User: The target is a protein from Bacilli with a PadR-type transcription regulator N-terminal domain, and the binder is an antibody Fv.

Target: MTQKLTEMLKGVLEGLVLEIISHQETYGYEITKSLNTLGFTEVVEGTVYTILLRLEKDQLVTITKKPSEKGPMRKFYRLNAAGQTALTDFWTRWTFLTTQMTTIKQQLEATDHD

Starting binder: VH: QVQLQESGPGLVKPSETLSLTCTVSGFSVRRAFLHWVRQAPGKGLEWLGVIYRQGITQYNTPFTSRLTISVDTSKNQFSLKLSSVTAADTAVYYCAREVNQVLAHWGQGTLVTVSS VL: EIVLTQSPDFQSVTPKEKVTITCRASQSIFNILHWYQQKPDQSPKLLIKHAIQLESGIPSRFSGSGSGTDFTLTINSLEAEDAATYYCQQNAKTPLTFGQGTKLEIK

Predicted structure:
């Protein structure tokens, strides 16, 4: 497992989990499947579960236990008001970071090819 | 095509409840971030509150005890109720949709006058 | 609460001149700052989003710059239809806040 990939995903993956939860009530297996379908194929359910425990500890989600399809009882996650604030803060910082990274790349290229 | 339109009574008596509806088309209220903003005559814009997915609301501090924002998904509408109004609540009321942290789409606004 | 302070409050300008309007935030809002134009009896119209991005259909004489706490809206060659009130607005943090507005009139 490369530490570089894990470090780049830190904080980003938590924001993506918050986004998925904000769309509809869901649980760890479905969140993992959504991420894998979106191209994050290296993300495993254990990683998602660790994130969900942190969200629960930080009181960013509301949990309901109920059956999923024909399976055992599962924790279903729903975003609460504090969780929505955290999600907004994530996108604020992400938008800033991506804008600054593009600006830096463009300015250095323009200078070098004078 | 995205459209929002405010509707409701143009005149409300003091101490009563101001009630407005925003009817939308081109998107579903179920998935949207929906805001109310108002503007007193000759004054600036004032944010009232937002409703997020799954019914999460946030209200501007002066309005937390008087404001309710709610969604009716079957009619693709969302609404504002502001209780115990005074003349200070006379304003044009706008509904707006947030996209990527921008209030990108606005209704035309509706004037509500609070008068005896 | 994040306070947005615009300058100037009012300016009378001649067509074809360059106009600069500033917006200062009481704390960093990164680039989550937007500019709106409002004409009498109309709803606000989005001009610039995320500090610098021109909205589709808005003339290129409008531009935005800045990040963090200091932002600028520029109209590079003012036209008569640009007479309006201009607002900055932040959506980095609730409550959402607007600047007090800048009214532009044509001489």
């Amino acid at each position: 497992m490369t530490q570089k990939l894990t470090e780049m995903l830190k904080g980003v993956l938590e924001g993506l989990v918050l986004e998925i939860i904000s769309h509809q009530e869901t649980y760890g297996y479905e969140i993992t499947k959504s991420l894998n379908t979106l191209g994050f194929t290296e993300v495993v359910e254990g990683t998602v579960y660790t994130i969900l425990l942190r969200l629960e500890k930080d009181q960013l989600v509301t949990i309901t236990k109920k059956p999923s399809e024909k399976g055992p009882m599962r924790k279903f996650y729903r975003l609460n008001a504090a969780g929505q604030t955290a999600l907004t803060d994530f996108w604020t910082r992400w938008t800033f970071l991506t804008t600054q990274m593009t600006t830096i790349k463009q300015q250095l290229e323009a200078t070098d090819h004078d | 095509q995205v459209q929002l339109q405010e509707s409701g009574p143009g005149l409300v008596k003091p101490s009563e409840t101001l009630s407005l509806t925003c009817t939308v088309s081109g998107f579903s209220v179920r998935r949207a971030f929906l805001h109310w903003v108002r503007q007193a005559p000759g004054k600036g814009l004032e944010w009232l509150g937002v409703i997020y997915r799954q019914g999460i609301t946030q209200y501007n501090t002066p309005f937390t005890s008087r404001l309710t924002i709610s969604v009716d998904t079957s009619k693709n509408q969302f609404s504002l109720k502001l209780s115990s109004v005074t003349a200070a609540d006379t304003a044009v009321y706008y509904c707006a949709r947030e996209v990527n942290q921008v209030l990108a789409h606005w209704g035309q606004g509706t004037l509500v006058t609070v008068s005896s | 609460e994040i306070v947005l302070t615009q300058s100037p409050d009012f300016q009378s300008v001649t067509p074809k001149e360059k106009v600069t309007i500033t917006c200062r935030a009481s704390q960093s809002i990164f680039n989550i700052l937007h500019w709106y134009q409002q004409k009498p009896d109309q709803s606000p119209k989005l001009l610039i989003k995320h500090a610098i991005q021109l909205e589709s259909g808005i003339p290129s004489r409008f531009s935005g710059s800045g990040s963090g706490t200091d932002f600028t809206l520029t109209i590079n060659s003012l036209e008569a239809e640009d007479a309006a009130t201009y607002y900055c607005q932040q959506n980095a943090k609730t409550p959402l806040t607007f600047g007090q507005g800048t009214k532009l009139e044509i001489k």

Where do they meet?

Reply: The site joins a helix end and loop, from Glu19 to Glu25, with a strand and loop at Arg78 to Asn80 and a helical face from Ala81 to Thr103. Binder residues carry H: or L: for the heavy or light chain, target residues have no prefix, and numbering is sequential along each chain. All structures and outcomes here are computed predictions, not measurements.

User: What does H:Q54N do?

Reply: It scores below the start, which remains the running best. In CDR-H2, H:Gln54 hydrogen-bonds to the Ile21 backbone and rests against Gln24. Asparagine bonds to Gln84 instead, while the L:Ala92 backbone gains a bond to Thr92. One methylene shorter, the amide may no longer reach its original partners.

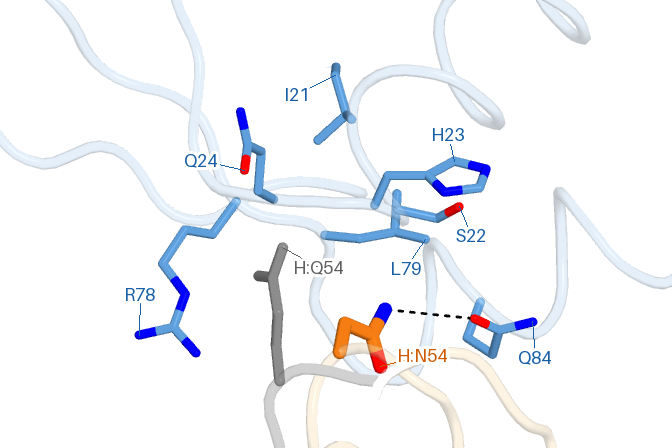
H:Q54N near Ile21, Gln24 and Gln84, with the old side chain gray, the new one orange and target residues blue. Here and below, any dashes link polar atoms that lie close in one sampled model; only those that persist from model to model count as bonds in the text.

User: What about H:Y52L with L:I32Q?

Reply: The pair is a large predicted loss. H:Tyr52 lies against Gln84, and L:Ile32, in CDR-L1, against Thr92 and Thr95. The variant has no reliable placement, so its contacts are unknown. Removing a ring and making a nonpolar contact polar could loosen two points along the helix.

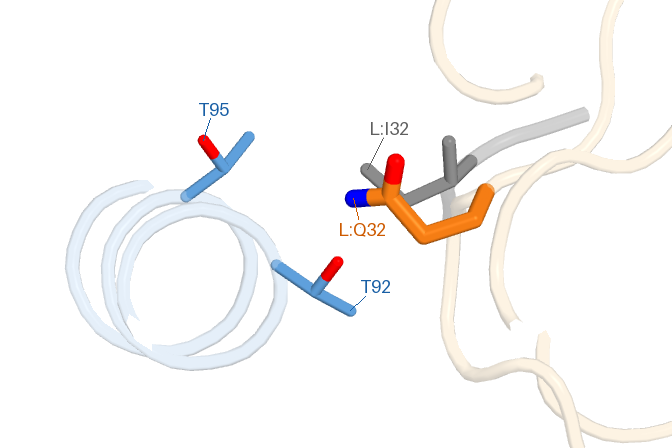
L:I32Q overlaid on the earlier pose, beside Thr92 and Thr95.

User: And H:Y52W with H:I56N?

Reply: This variant scores far below the start, and its position on the target is uncertain. H:Ile56 ordinarily covers Leu79, Asn80, Ala81 and Gln84. Asparagine offers that patch less nonpolar surface, while tryptophan may crowd Gln84. Either could be responsible.

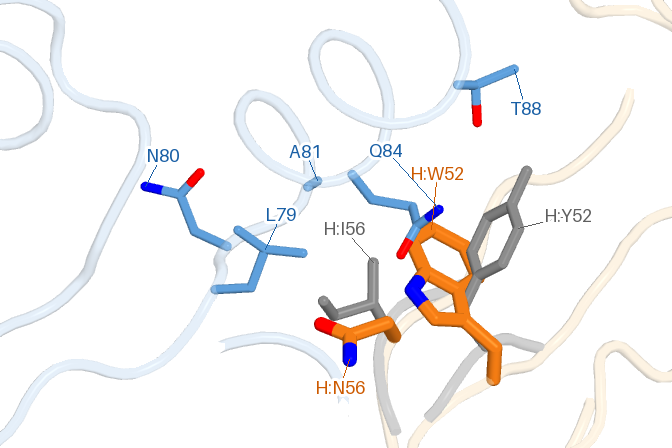
H:I56N and H:Y52W on the earlier pose, near Leu79, Ala81 and Gln84.

User: How does H:R31Y with H:R53Q fare?

Reply: It is strongly disfavored by the calculation. H:Arg31, in CDR-H1, only grazes His23, but H:Arg53 forms a salt bridge with Glu19, hydrogen-bonds to Ser22 and leans on His23. No dependable complex emerges. Losing the charge opposite Glu19 is a plausible contributor, though both arginines change together.

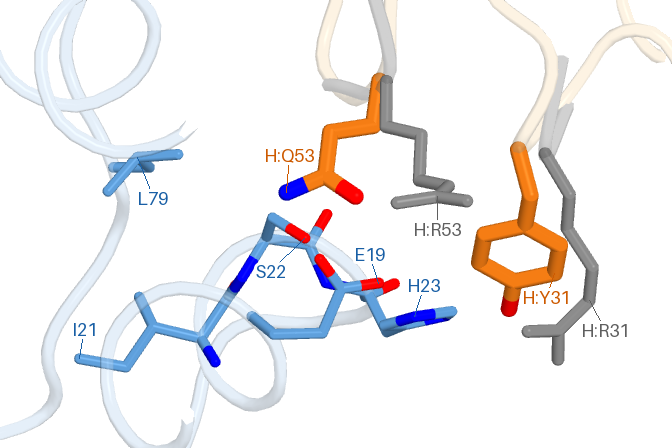
H:R53Q and H:R31Y on the earlier pose, near Glu19, Ser22 and His23.

User: What happens with H:Y52M plus H:Q54N?

Reply: A large predicted loss follows, with the new contacts unresolved. H:Q54N alone costs less, which suggests that flexible methionine adds to the damage by replacing the flat ring against Gln84.

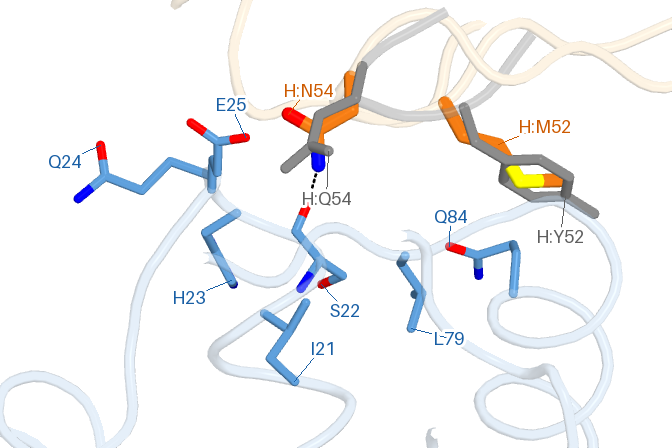
H:Q54N and H:Y52M with Ile21, Gln24 and Gln84.

User: And H:R53A with L:F30N?

Reply: Together they score far below the start. Alanine cannot keep the Glu19 salt bridge, and asparagine removes the CDR-L1 ring that sits on Thr92 and Phe96. The binder cannot be placed reliably, perhaps because both ends of the site lose support.

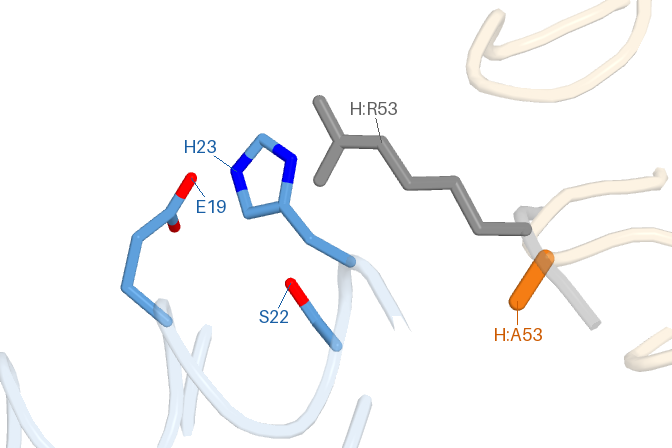
H:R53A on the earlier pose, facing Glu19, Ser22 and His23.

User: What about H:I56Y with L:F30Q?

Reply: The calculation strongly disfavors them and settles on no clear arrangement. Tyrosine may be too bulky for isoleucine's place beside Leu79 and Ala81, and polar glutamine may be a poor partner for Phe96. Their effects cannot be separated.

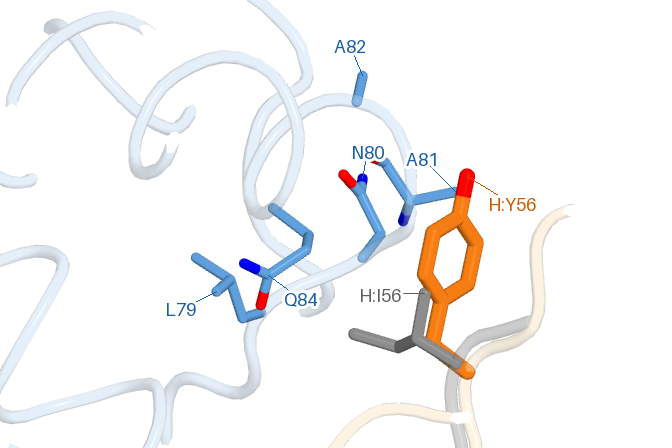
H:I56Y on the earlier pose, near Leu79, Asn80, Ala81 and Gln84.

User: What do L:A92S and L:L96Y do?

Reply: They give a predicted gain, and both enter the running best. In CDR-L3, L:Ser92 brushes Thr88 and Thr92 just as alanine does. L:Leu96 has no consistent target contact, whereas tyrosine just reaches Thr88. Added hydroxyls may suit this threonine-rich surface, but such light contacts do not really explain the gain.

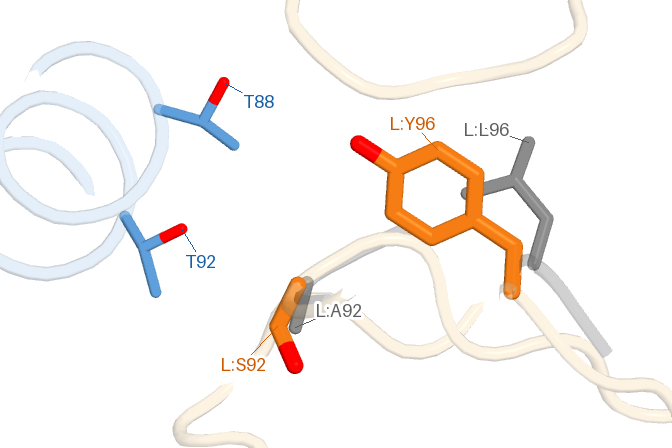
L:A92S and L:L96Y beside Thr88 and Thr92.

User: On that background, how do L:F30S and L:N31R fare?

Reply: They score far below the running best, with no trustworthy geometry. Serine gives up the ring against Thr92 and Phe96, while arginine replaces a compact amide that touches Phe96 and hydrogen-bonds to Thr99. A long, charged side chain may fit poorly there.

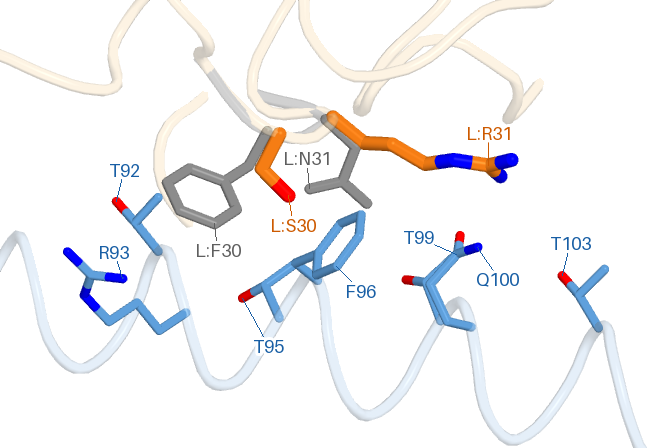
L:N31R and L:F30S on the earlier pose, near Thr92, Phe96 and Thr99.

User: And H:Q58M with H:Q101L?

Reply: This pair is favored by the calculation and is carried forward. H:Met58 trades glutamine's hydrogen bond to Thr85 for packing against Ala81 and Gln84. In CDR-H3, H:Leu101 gives up hydrogen bonds to Thr92 and lies against Trp91 and Thr92. Burying nonpolar surface may be worth more here than bonds that compete with water, though neither replacement is tested alone.

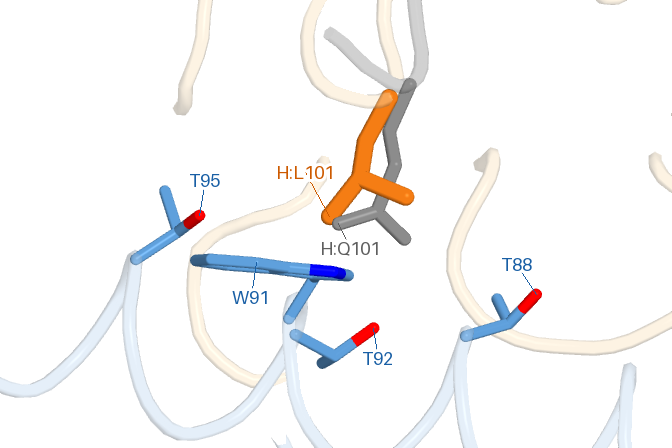
H:Q101L with Thr88, Trp91, Thr92 and Thr95.

User: What does H:Y52D do by itself?

Reply: It causes a large predicted loss. A short, charged carboxylate replaces the ring on Gln84, and the binder's placement becomes uncertain. This single replacement shows that the position matters, probably because aspartate offers little packing surface and is costly to bury.

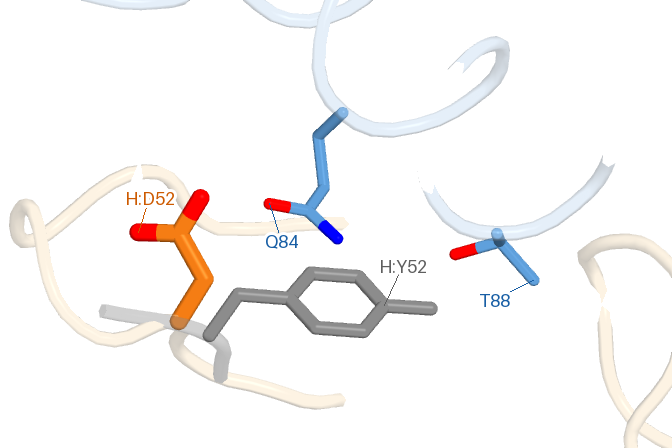
H:Y52D beside Gln84 and Thr88.

User: How about H:R53Y with H:Q54I?

Reply: The variant scores far below the running best. There, H:Arg53 pairs with Glu19 and hydrogen-bonds to Ser22 and His23, while H:Gln54 meets Gln24. The new contacts cannot be read, but losing both a charge and an amide plausibly mismatches this polar patch.

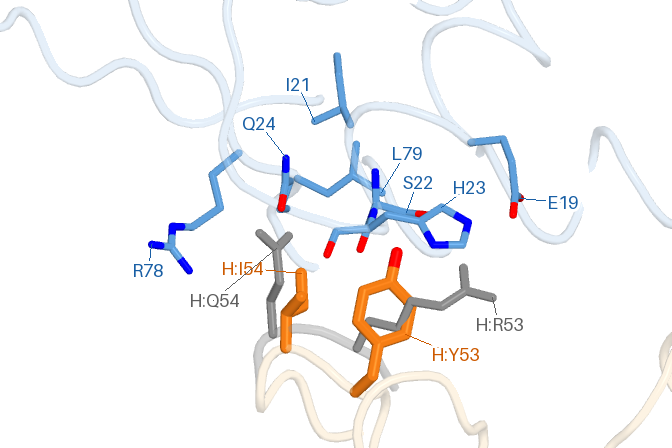
H:R53Y and H:Q54I on the earlier pose, near Glu19, His23 and Gln24.

User: And H:R53Q alone?

Reply: That is a predicted loss. Glutamine keeps the bond and packing at His23 but loses Glu19 and Ser22. H:Gln54 gains bonds to the Ile21 and Ser22 backbones, and L:Ile52 loses contact with Thr99. Neutral hydrogen bonds apparently do not make up for the salt bridge.

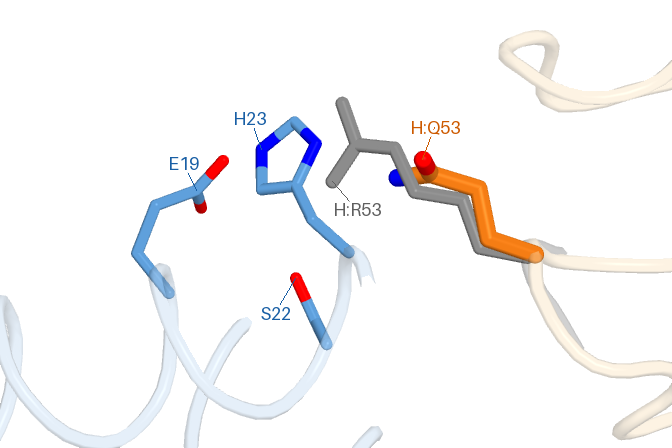
H:R53Q facing Glu19, Ser22 and His23.

User: What comes of L:I32N with L:Y96A?

Reply: It is disfavored by the calculation. Where isoleucine fits against Thr92 and Thr95, asparagine only skims Thr92, and alanine drops tyrosine's faint contact with Thr88. L:Ser92 now nestles against Thr92, but seemingly not enough to compensate. The threonine methyl groups may prefer a nonpolar neighbor.

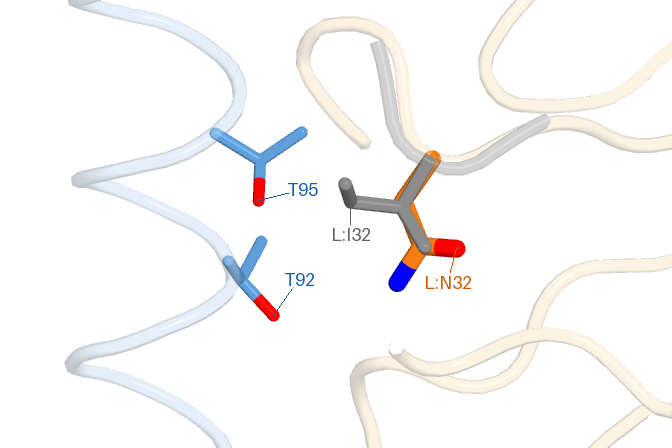
L:I32N beside Thr92 and Thr95.

User: What does H:F33Y do?

Reply: It scores above the running best and is kept. In CDR-H1, phenylalanine only grazes Gln84, while tyrosine lightly touches Ser22, Gln84 and Leu87. The added hydroxyl may improve the fit between the two parts of the site, although no hydrogen bond to it is evident.

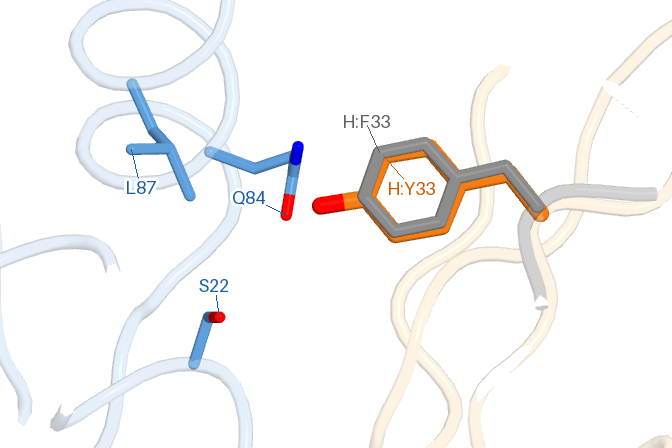
H:F33Y among Ser22, Gln84 and Leu87.

User: And H:R53Y with H:M58L?

Reply: The result is a predicted loss. Tyrosine still lies against Ser22 and His23, but without their hydrogen bonds or the Glu19 salt bridge. Leucine only brushes Ala81 and Thr85, where methionine packs against Ala81 and Gln84. Both changes may contribute, despite a new contact between H:Gln54 and His23.

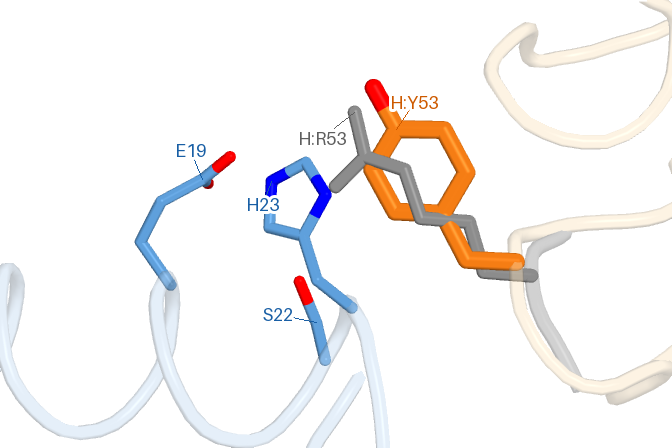
H:R53Y with Glu19, Ser22 and His23.

User: What about H:Q54W with L:F30V?

Reply: The calculation strongly disfavors this variant. H:Gln54 touches Gln24 and bonds through its backbone to Arg78. Tryptophan spreads over Gln24, Glu25 and Arg78 and bonds to the Ser22 backbone, but H:Arg53 loses its His23 bond and H:Met58 loses Ala81. Meanwhile, L:Val30 reaches only Phe96. The bulky indole may gain contacts at its neighbors' expense.

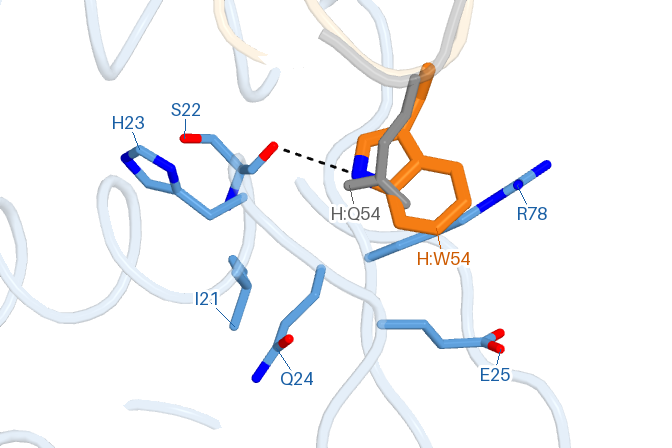
H:Q54W near Ser22, Gln24, Glu25 and Arg78.

User: And L:F30V on its own?

Reply: It scores below the running best. Phenylalanine spans Thr92, Arg93 and Phe96, whereas the smaller valine retains only Phe96. The loss is milder than with H:Q54W alongside, suggesting that tryptophan carries a cost of its own in that pair.

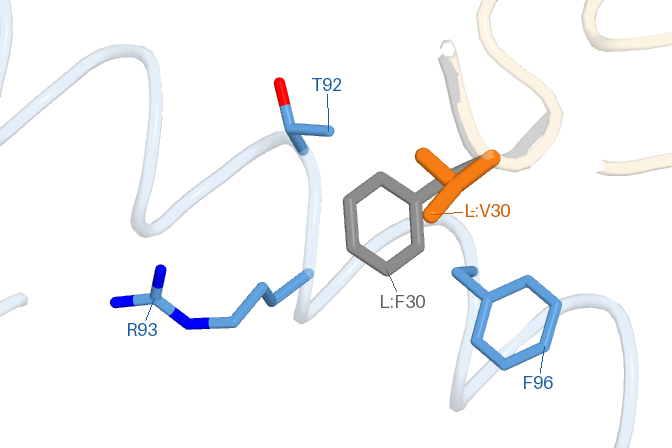
L:F30V beside Thr92, Arg93 and Phe96.

User: Which design ranks highest overall?

Reply: The one carrying H:F33Y, H:Q58M, H:Q101L, L:A92S and L:L96Y. It scores far above the start, and its interface is predicted with moderate confidence.

Its sequence: VH: QVQLQESGPGLVKPSETLSLTCTVSGFSVRRAYLHWVRQAPGKGLEWLGVIYRQGITMYNTPFTSRLTISVDTSKNQFSLKLSSVTAADTAVYYCAREVNLVLAHWGQGTLVTVSS VL: EIVLTQSPDFQSVTPKEKVTITCRASQSIFNILHWYQQKPDQSPKLLIKHAIQLESGIPSRFSGSGSGTDFTLTINSLEAEDAATYYCQQNSKTPYTFGQGTKLEIK

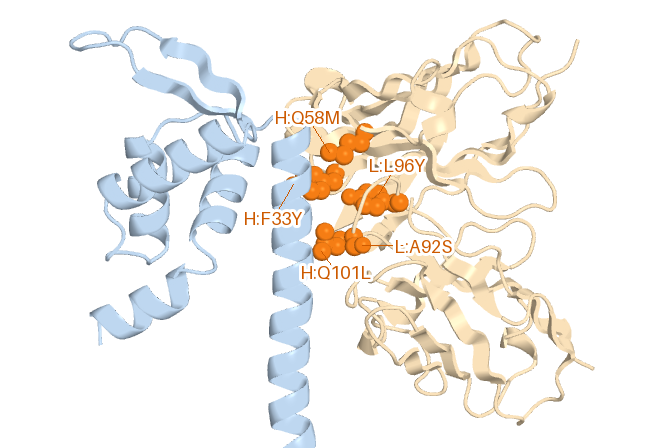
The whole final complex, with the target pale blue, the binder pale orange and side chains that differ from the start as orange spheres.

User: So what does this target want from a binder?

Reply: At the polar patch, the predictions favor H:Arg53, whose charge and hydrogen bonds engage Glu19, Ser22 and His23, with H:Gln54 beside Gln24. Along the helix they favor rings, with H:Tyr52 on Gln84 and L:Phe30 across Thr92, Arg93 and Phe96. H:Tyr33 is preferred over phenylalanine between the two regions. Single replacements support each of these choices.

Paired replacements give less direct support for nonpolar side chains: H:Ile56 and H:Met58 around Ala81 and Gln84, H:Leu101 against Trp91, and L:Ile32 on Thr92 and Thr95. The same caution applies to L:Asn31 bonding to Thr99, and to L:Ser92 and L:Tyr96 near Thr88.

The predictions argue against removing the charge opposite Glu19, shrinking the rings or turning the nonpolar contacts polar. Bulk alone is not rewarded either, since variants with larger aromatics in place of H:Tyr52, H:Gln54 or H:Ile56 all score far lower, though each carries a second replacement. The favored binder pairs a charged anchor at one end of the site with closely fitted aromatic and aliphatic side chains along the helix.